# Substitutions in a minibinder against a Bacillales IS110-like transposase N-terminal domain

Target sequence: MDVLIERACGLDVHKKSITACIGTPEGKEIKTFRTHTVFLLNLIDWIKQHRCTHVAMESTGVFWKPVVNLLEAEEIQFLVVNHSTSKPFPAGKRM

Starting binder, 67 residues: NIMKKIAEKAIKKVESISEYLDEAQDALNDIVMNGSGKARYDASELADIIGEPLVKLYKLYKALREV

A model of the two together, with the target as the first chain:
């Protein structure tokens, strides 16, 4: 049984910017956001404004981590996709 | 009104502190991306640790904007 996702946000995460694409039944919207933490509130508000139920992000390296911290704090469901097999995400200790 | 002016000053300080921490984390993540060995590992660990106060500043920022 397939689940239809009607409101989703895709993020392309870089060091200083995030390109976000929201797809809904009304269409697509693309915006660019700054990555510093207080400015990420703008991205979070935009995701909530469109009532996105699923967030997927693409990132190489570690720049996804600050974004994930805020998505978790806002209880937004997300998936991180690592596109580089030659530069895997670094292993870290979690408590 | 006085309370809004106090909150606005607090907001600007929170923005400034958050900016410094974000910049430090960016620099540490650059070391993670371009470095190796213990330096890379230590930078990764510290960048992760900085995430906690950044989340707390984010929450405080939201609360102050509602004053």
């Amino acid at each position: 049984m397939d689940v239809l996702i009607e409101r989703a946000c895709g993020l392309d995460v870089h060091k200083k910017s995030i390109t976000a694409c929201i797809g809904t039944p009304e269409g697509k919207e693309i915006k660019t956001f700054r990555t510093h933490t207080v400015f990420l509130l703008n991205l979070i508000d935009w995701i909530k404004q469109h009532r996105c139920t699923h967030v997927a992000m693409e990132s190489t390296g570690v720049f996804w981590k600050p974004v994930v911290n805020l998505l978790e704090a806002e209880e937004i469901q997300f998936l991180v996709v690592n596109h580089s097999t030659s530069k895997p995400f670094p292993a870290g200790k979690r408590m | 009104n006085i309370m809004k002016k106090i909150a606005e000053k607090a907001i600007k300080k929170v923005e400034s502190i958050s900016e410094y921490l974000d910049e430090a984390q960016d620099a540490l993540n650059d070391i993670v991306m371009n470095g190796s060995g213990k330096a890379r590992y230590d930078a990764s660990e510290l960048a992760d640790i900085i995430g906690e106060p950044l989340v707390k500043l984010y929450k405080l920022y939201k609360a102050l904007r509602e004053v």

The site on the target combined the loop residues K15, H36, G61 and V62 with helical surfaces around T37 to L41 and F63 to E74. Binder helix 1 lay along the loops, and helix 2 ran from target K65 past N69 to L41 and E74. All structures and outcomes here were predicted by a model, and none was measured in an experiment. Each mutant was made from the running best, initially the starting binder, and compared with it.

1. The binder was changed by Y61H, and predicted binding improved. In helix 2, the tyrosine had rested on target V38 and L41, whereas the smaller histidine kept only L41. Binder E15 picked up V38, while D26, N29 and M33 each lost some packing. The smaller ring may have let the helices settle differently, though the contacts did not clearly explain the gain. This became the running best.

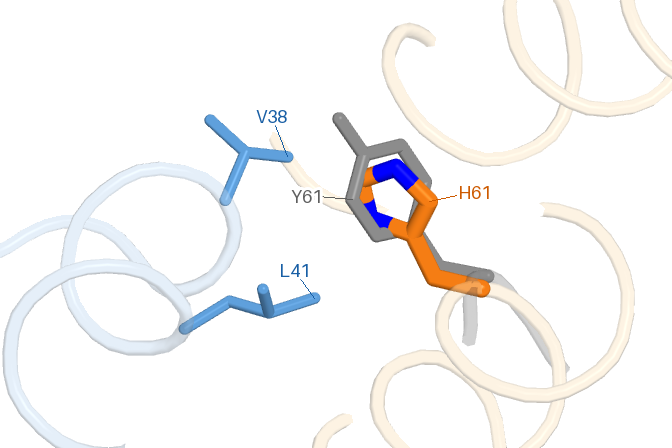
Y61H beside target V38 and L41, with the old side chain in gray, the new one in orange and target residues in blue. Only one of the repeated predictions is pictured each time, with dashes for its possible hydrogen bonds; only those that persist from model to model count as bonds in the text.

2. With D30Q introduced, the model's verdict was much weaker binding. The helix 1 aspartate had formed a salt bridge with target K15, which neutral glutamine could only lean against. Binder E19 also lost its hold on target H36, although L54 reached T37. The negative charge probably helped secure helix 1 against the loops.

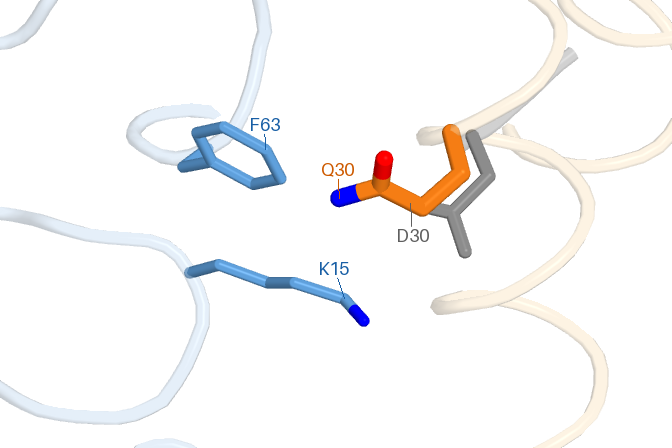
D30Q with target K15 and F63.

3. The N29Y mutant was predicted to bind about as tightly as the running best. The helix 1 asparagine had touched target V62. Tyrosine added P66, and binder M33 regained V62, but the extra nonpolar contact brought no clear benefit. N29 was kept.

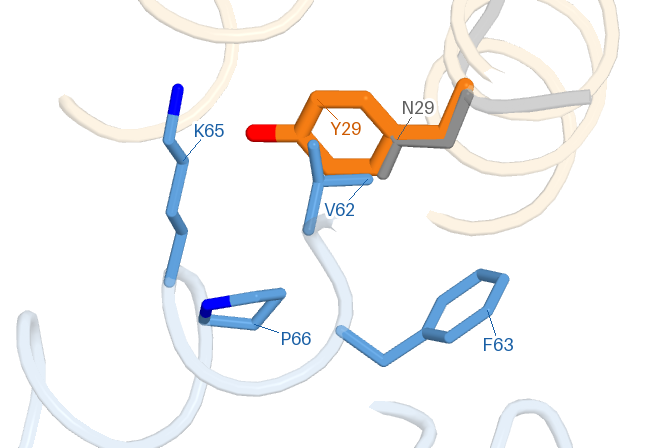
N29Y with target V62, F63, K65 and P66.

4. Per the model, M33A with G51L lowered affinity. In helix 1, alanine gave up the methionine's packing against target G61 and F63. In helix 2, leucine reached target K65, P66 and N69, with a backbone hydrogen bond to N69, where glycine had only grazed N69. Losing the methionine may have outweighed these additions, or the leucine may have crowded the interface; neither was tested alone.

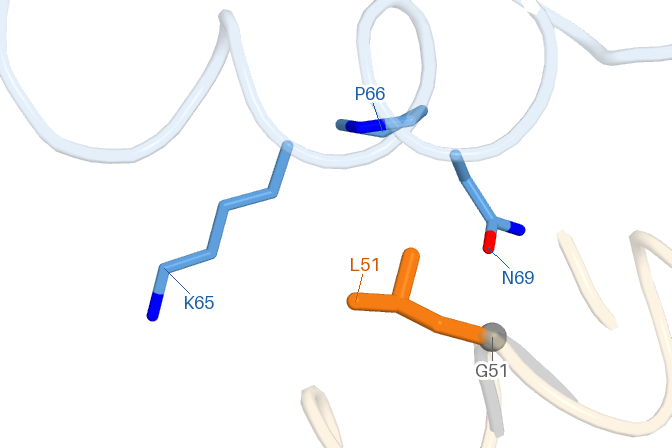
G51L with target K65, P66 and N69.

5. Relative to the running best, D22E made the predicted interaction far weaker. The helix 1 aspartate had nestled against target H36 and T37, hydrogen bonding to T37 at both its side chain and its backbone. With glutamate, the model could not place the binder reliably. The charge was unchanged, so the extra methylene probably spoiled a closely spaced set of hydrogen bonds.

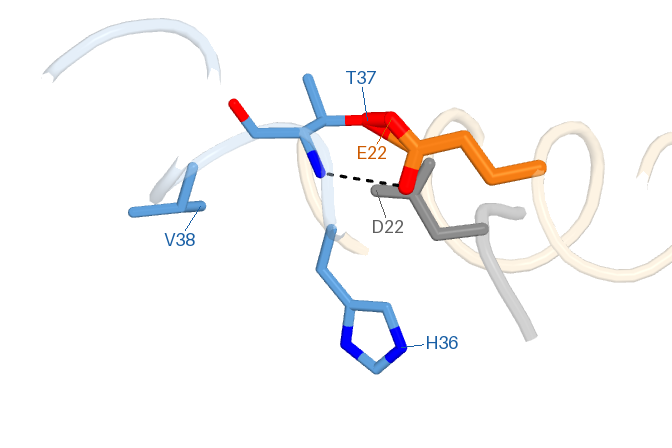
D22E with target H36, T37 and V38.

6. D22E and D48E were made together, and a large loss of predicted binding followed. Both lengthened an aspartate, one bonded to target T37 and the other, in helix 2, paired with target K65. Again no trustworthy binding arrangement emerged. D22E had done that by itself, so this mutant revealed little about D48E.

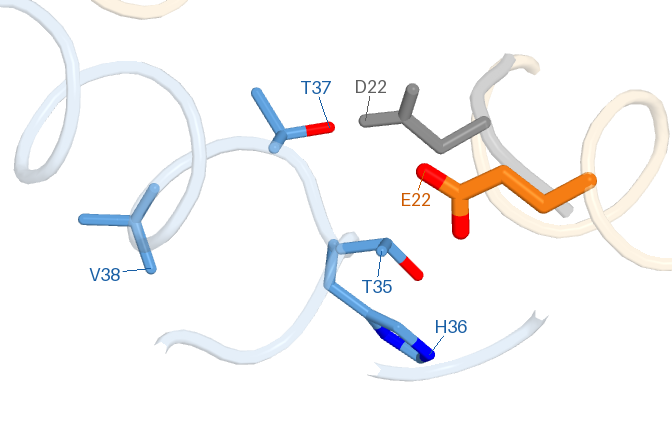
D22E in the double mutant, with target T35, H36, T37 and V38.

7. For Q25F, the computed verdict was severe impairment. The helix 1 glutamine had only brushed target P66, yet with phenylalanine the binder's position became uncertain. A rigid, nonpolar ring may not have fitted there, but no dependable contacts were available to show why.

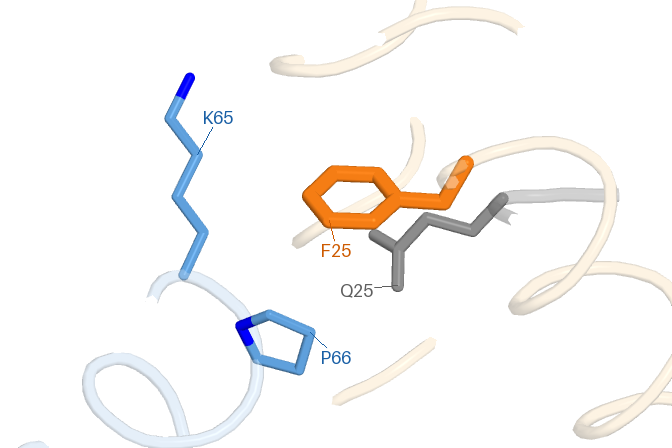
Q25F with target K65 and P66.

8. The Y58W mutant was predicted to bind far less tightly than the running best. The helix 2 tyrosine had lain against target L41, L70 and E74 and hydrogen bonded to E74. Tryptophan kept all of this and added T37, L40 and I44. The contacts alone did not explain the loss; possibly the larger ring could only be accommodated with strain.

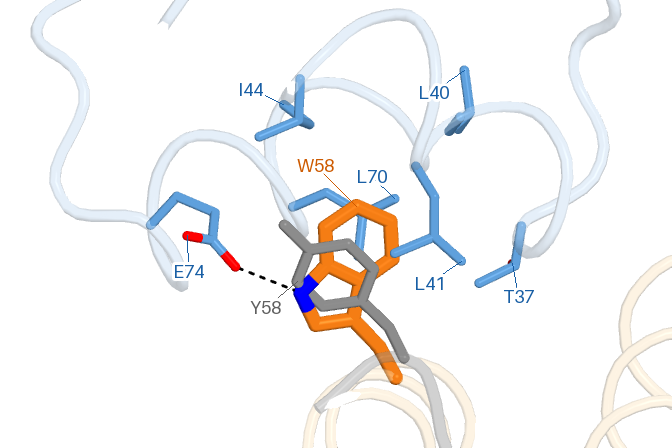
Y58W with target T37, L40, L41, I44, L70 and E74.

9. According to the model, N29F with H61Y reduced affinity. Phenylalanine spread from target V62 onto F63, K65 and P66, and the restored tyrosine covered V38 again. Binder E15 lost V38, and both E19 and D26 lost their hydrogen bonds to target H36. Undoing the first mutant's gain was a plausible cause, although N29F could have contributed.

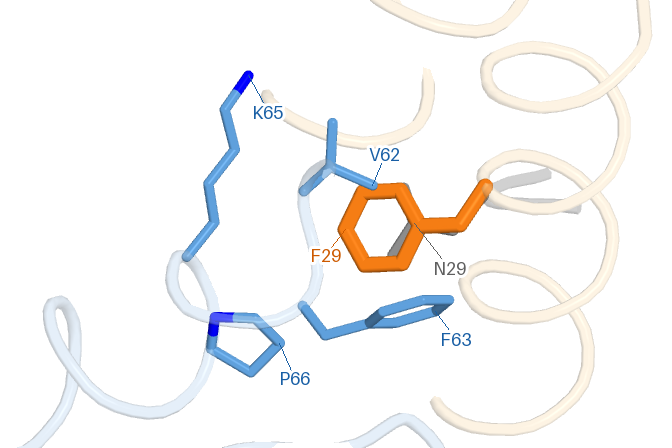
N29F with target V62, F63, K65 and P66.

10. Compared with the running best, L54K weakened the modelled interaction. The helix 2 leucine had made only glancing contact with target T37, and lysine was similarly loose against T37 and P66. So small a change in contacts explained little. A charge with no partner may have been costly in this position.

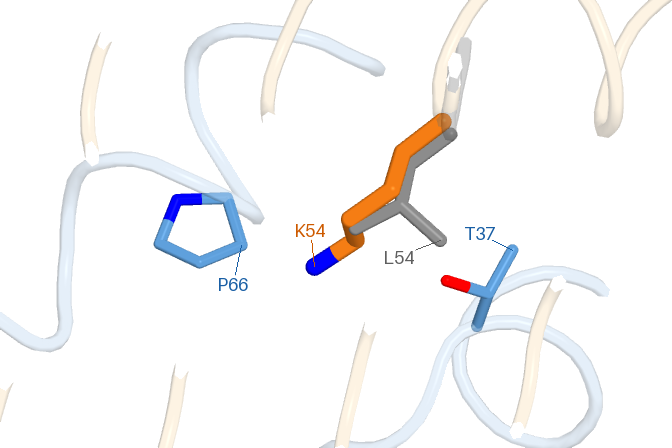
L54K with target T37 and P66.

11. The binder was changed by D48E alone, and predicted binding declined. Glutamate preserved the salt bridge to target K65, and binder M33 gained contact with V62. Nothing visible accounted for the decline, though a longer, more flexible side chain may pay more to hold the same ion pair.

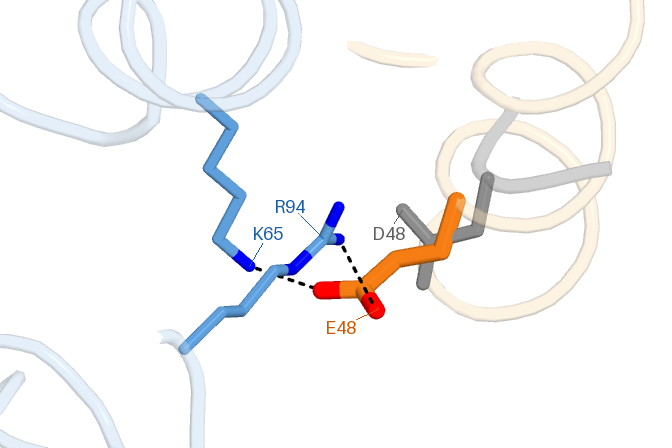
D48E with target K65 and R94.

12. With Q25R and E52K introduced, the predicted result was tighter binding. In helix 1, arginine packed against target P66, which glutamine had scarcely reached; its long, flexible chain may have fitted where phenylalanine did not. Position 52 in helix 2 made no lasting target contact as either residue, but the charge reversal could have acted at a distance or within the binder. Credit could not be divided, and both substitutions joined Y61H in the running best.

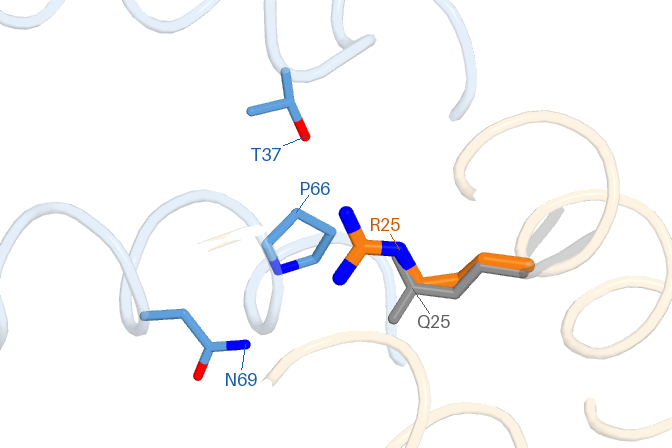
Q25R with target T37, P66 and N69.

13. The mutant carrying S44D and K59F was expected to bind less tightly than the running best. Both helix 2 positions had been marginal to the interface. Aspartate now formed a salt bridge with target K65, and phenylalanine lay on A73 and E74. Binder D26 gained target K15, while H61 shifted from L41 to V38. That shift suggested that helix 2 had been nudged out of place, by either substitution or both.

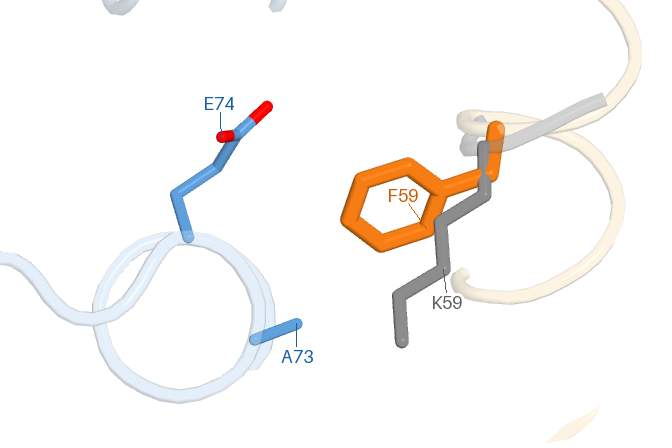
K59F with target A73 and E74.

14. Per the model, S18E with N29Y sharply lowered affinity. The helix 1 serine had just touched target V38, and glutamate found no stable partner. Tyrosine covered target V62, F63 and P66, but binder E15, E19 and K62 lost their packing on V38, H36 and L41, respectively. Because N29Y had been neutral in an earlier background, suspicion fell on the larger, charged residue at 18.

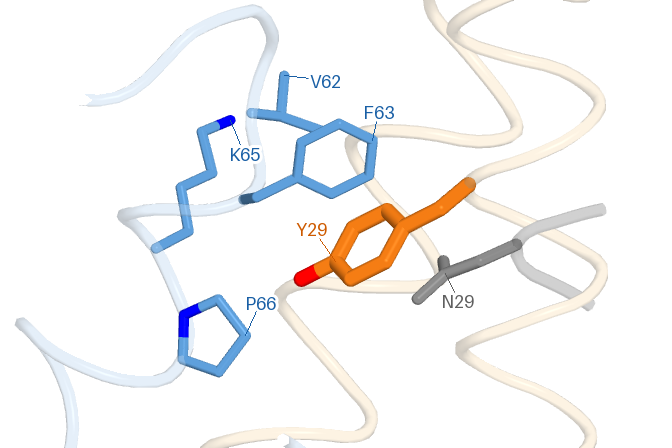
N29Y in the double mutant, with target V62, F63, K65 and P66.

15. Relative to the running best, E23D with S44D left the predicted interaction about the same. Position 23 in helix 1 stayed at the fringe of target H36. D44 again paired with target K65, perhaps adding little because binder D48 already did so. Neither substitution was kept, and the result hinted that K59F had been the liability in mutant 13.

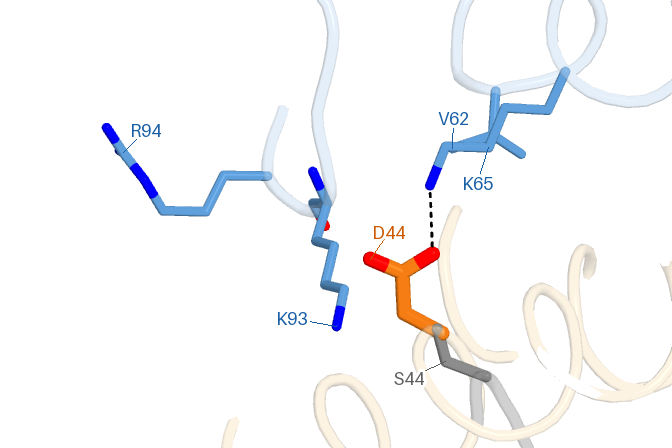
S44D with target V62, K65, K93 and R94.

16. N29V and V55H were made together, and predicted binding fell steeply. Valine at 29 still touched target V62. In helix 2, histidine met target A73 instead of N69, where the compact valine had sat. Binder Y58 gained target T37, and binder R65 formed a salt bridge with target D45, suggesting that the helix had moved. V55H was the likelier cause, but it was not isolated.

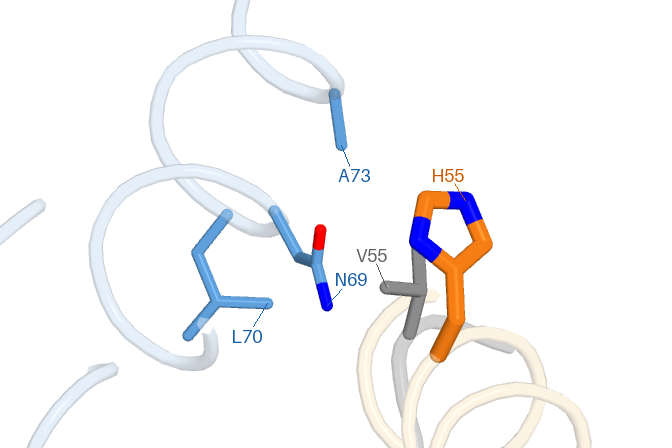
V55H with target N69, L70 and A73.

17. For Y58I, the model's verdict was much weaker binding. Isoleucine kept target L41 and L70 and added T37 and V38, but lost E74 and its hydrogen bond. Binder H61 and K62 both came off L41, which new contacts from R25 and L54 to target T37 did not offset. With tryptophan also disfavored, the site seemed to need tyrosine's shape as well as its polar tip.

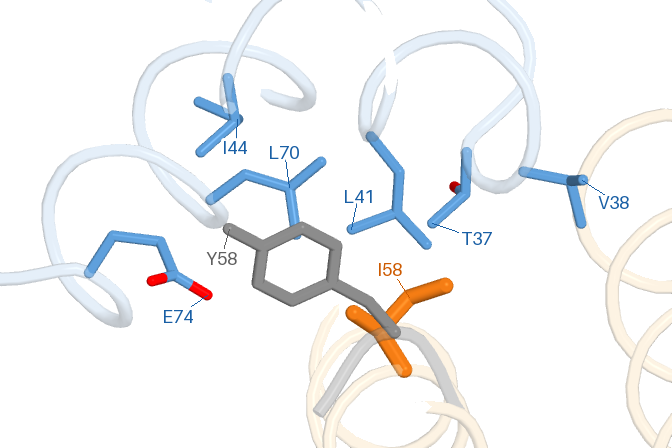
Y58I with target T37, V38, L41, I44, L70 and E74.

The best design overall was mutant 12, carrying Q25R, E52K and Y61H. Its predicted binding was far better than that of the starting binder, and its interface was modelled with confidence.

Final sequence: NIMKKIAEKAIKKVESISEYLDEARDALNDIVMNGSGKARYDASELADIIGKPLVKLYKLHKALREV

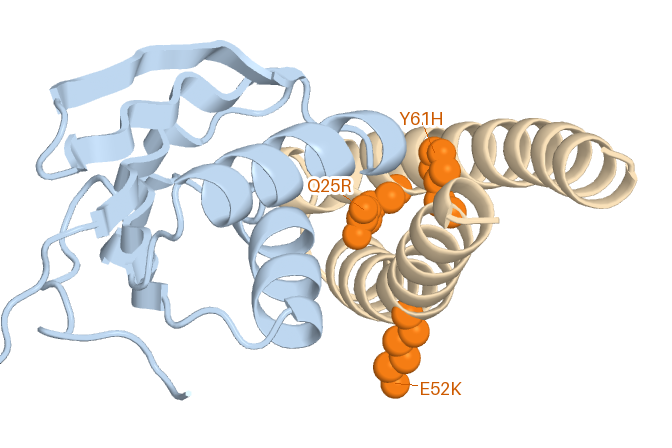
The final complex, with the target in pale blue, the binder in pale orange and side chains that differ from the start as orange spheres.

Against this target, the predictions favored an acidic helix 1. Binder D22 supplied a short carboxylate to target T37, D30 a negative charge to K15, and E19 and D26 hydrogen bonds to H36. On helix 2, they favored tyrosine at 58 against target L41, L70 and E74, histidine over tyrosine at 61 beside L41, and aspartate at 48 opposite K65. Binder K62 also paired with target E74. Evidence from paired substitutions supported, less firmly, arginine at 25 on target P66 together with K52, methionine at 33 on G61 and F63, and a compact valine at 55 on N69.

The predictions disfavored lengthening D22 or D48, neutralizing D30, replacing Y58 with tryptophan or isoleucine, and placing phenylalanine at 25 or lysine at 54. Glutamate at 18 and phenylalanine at 59 were also suspect. Extra contacts often brought no predicted benefit, and side-chain length, shape and charge appeared to matter more than covering additional surface.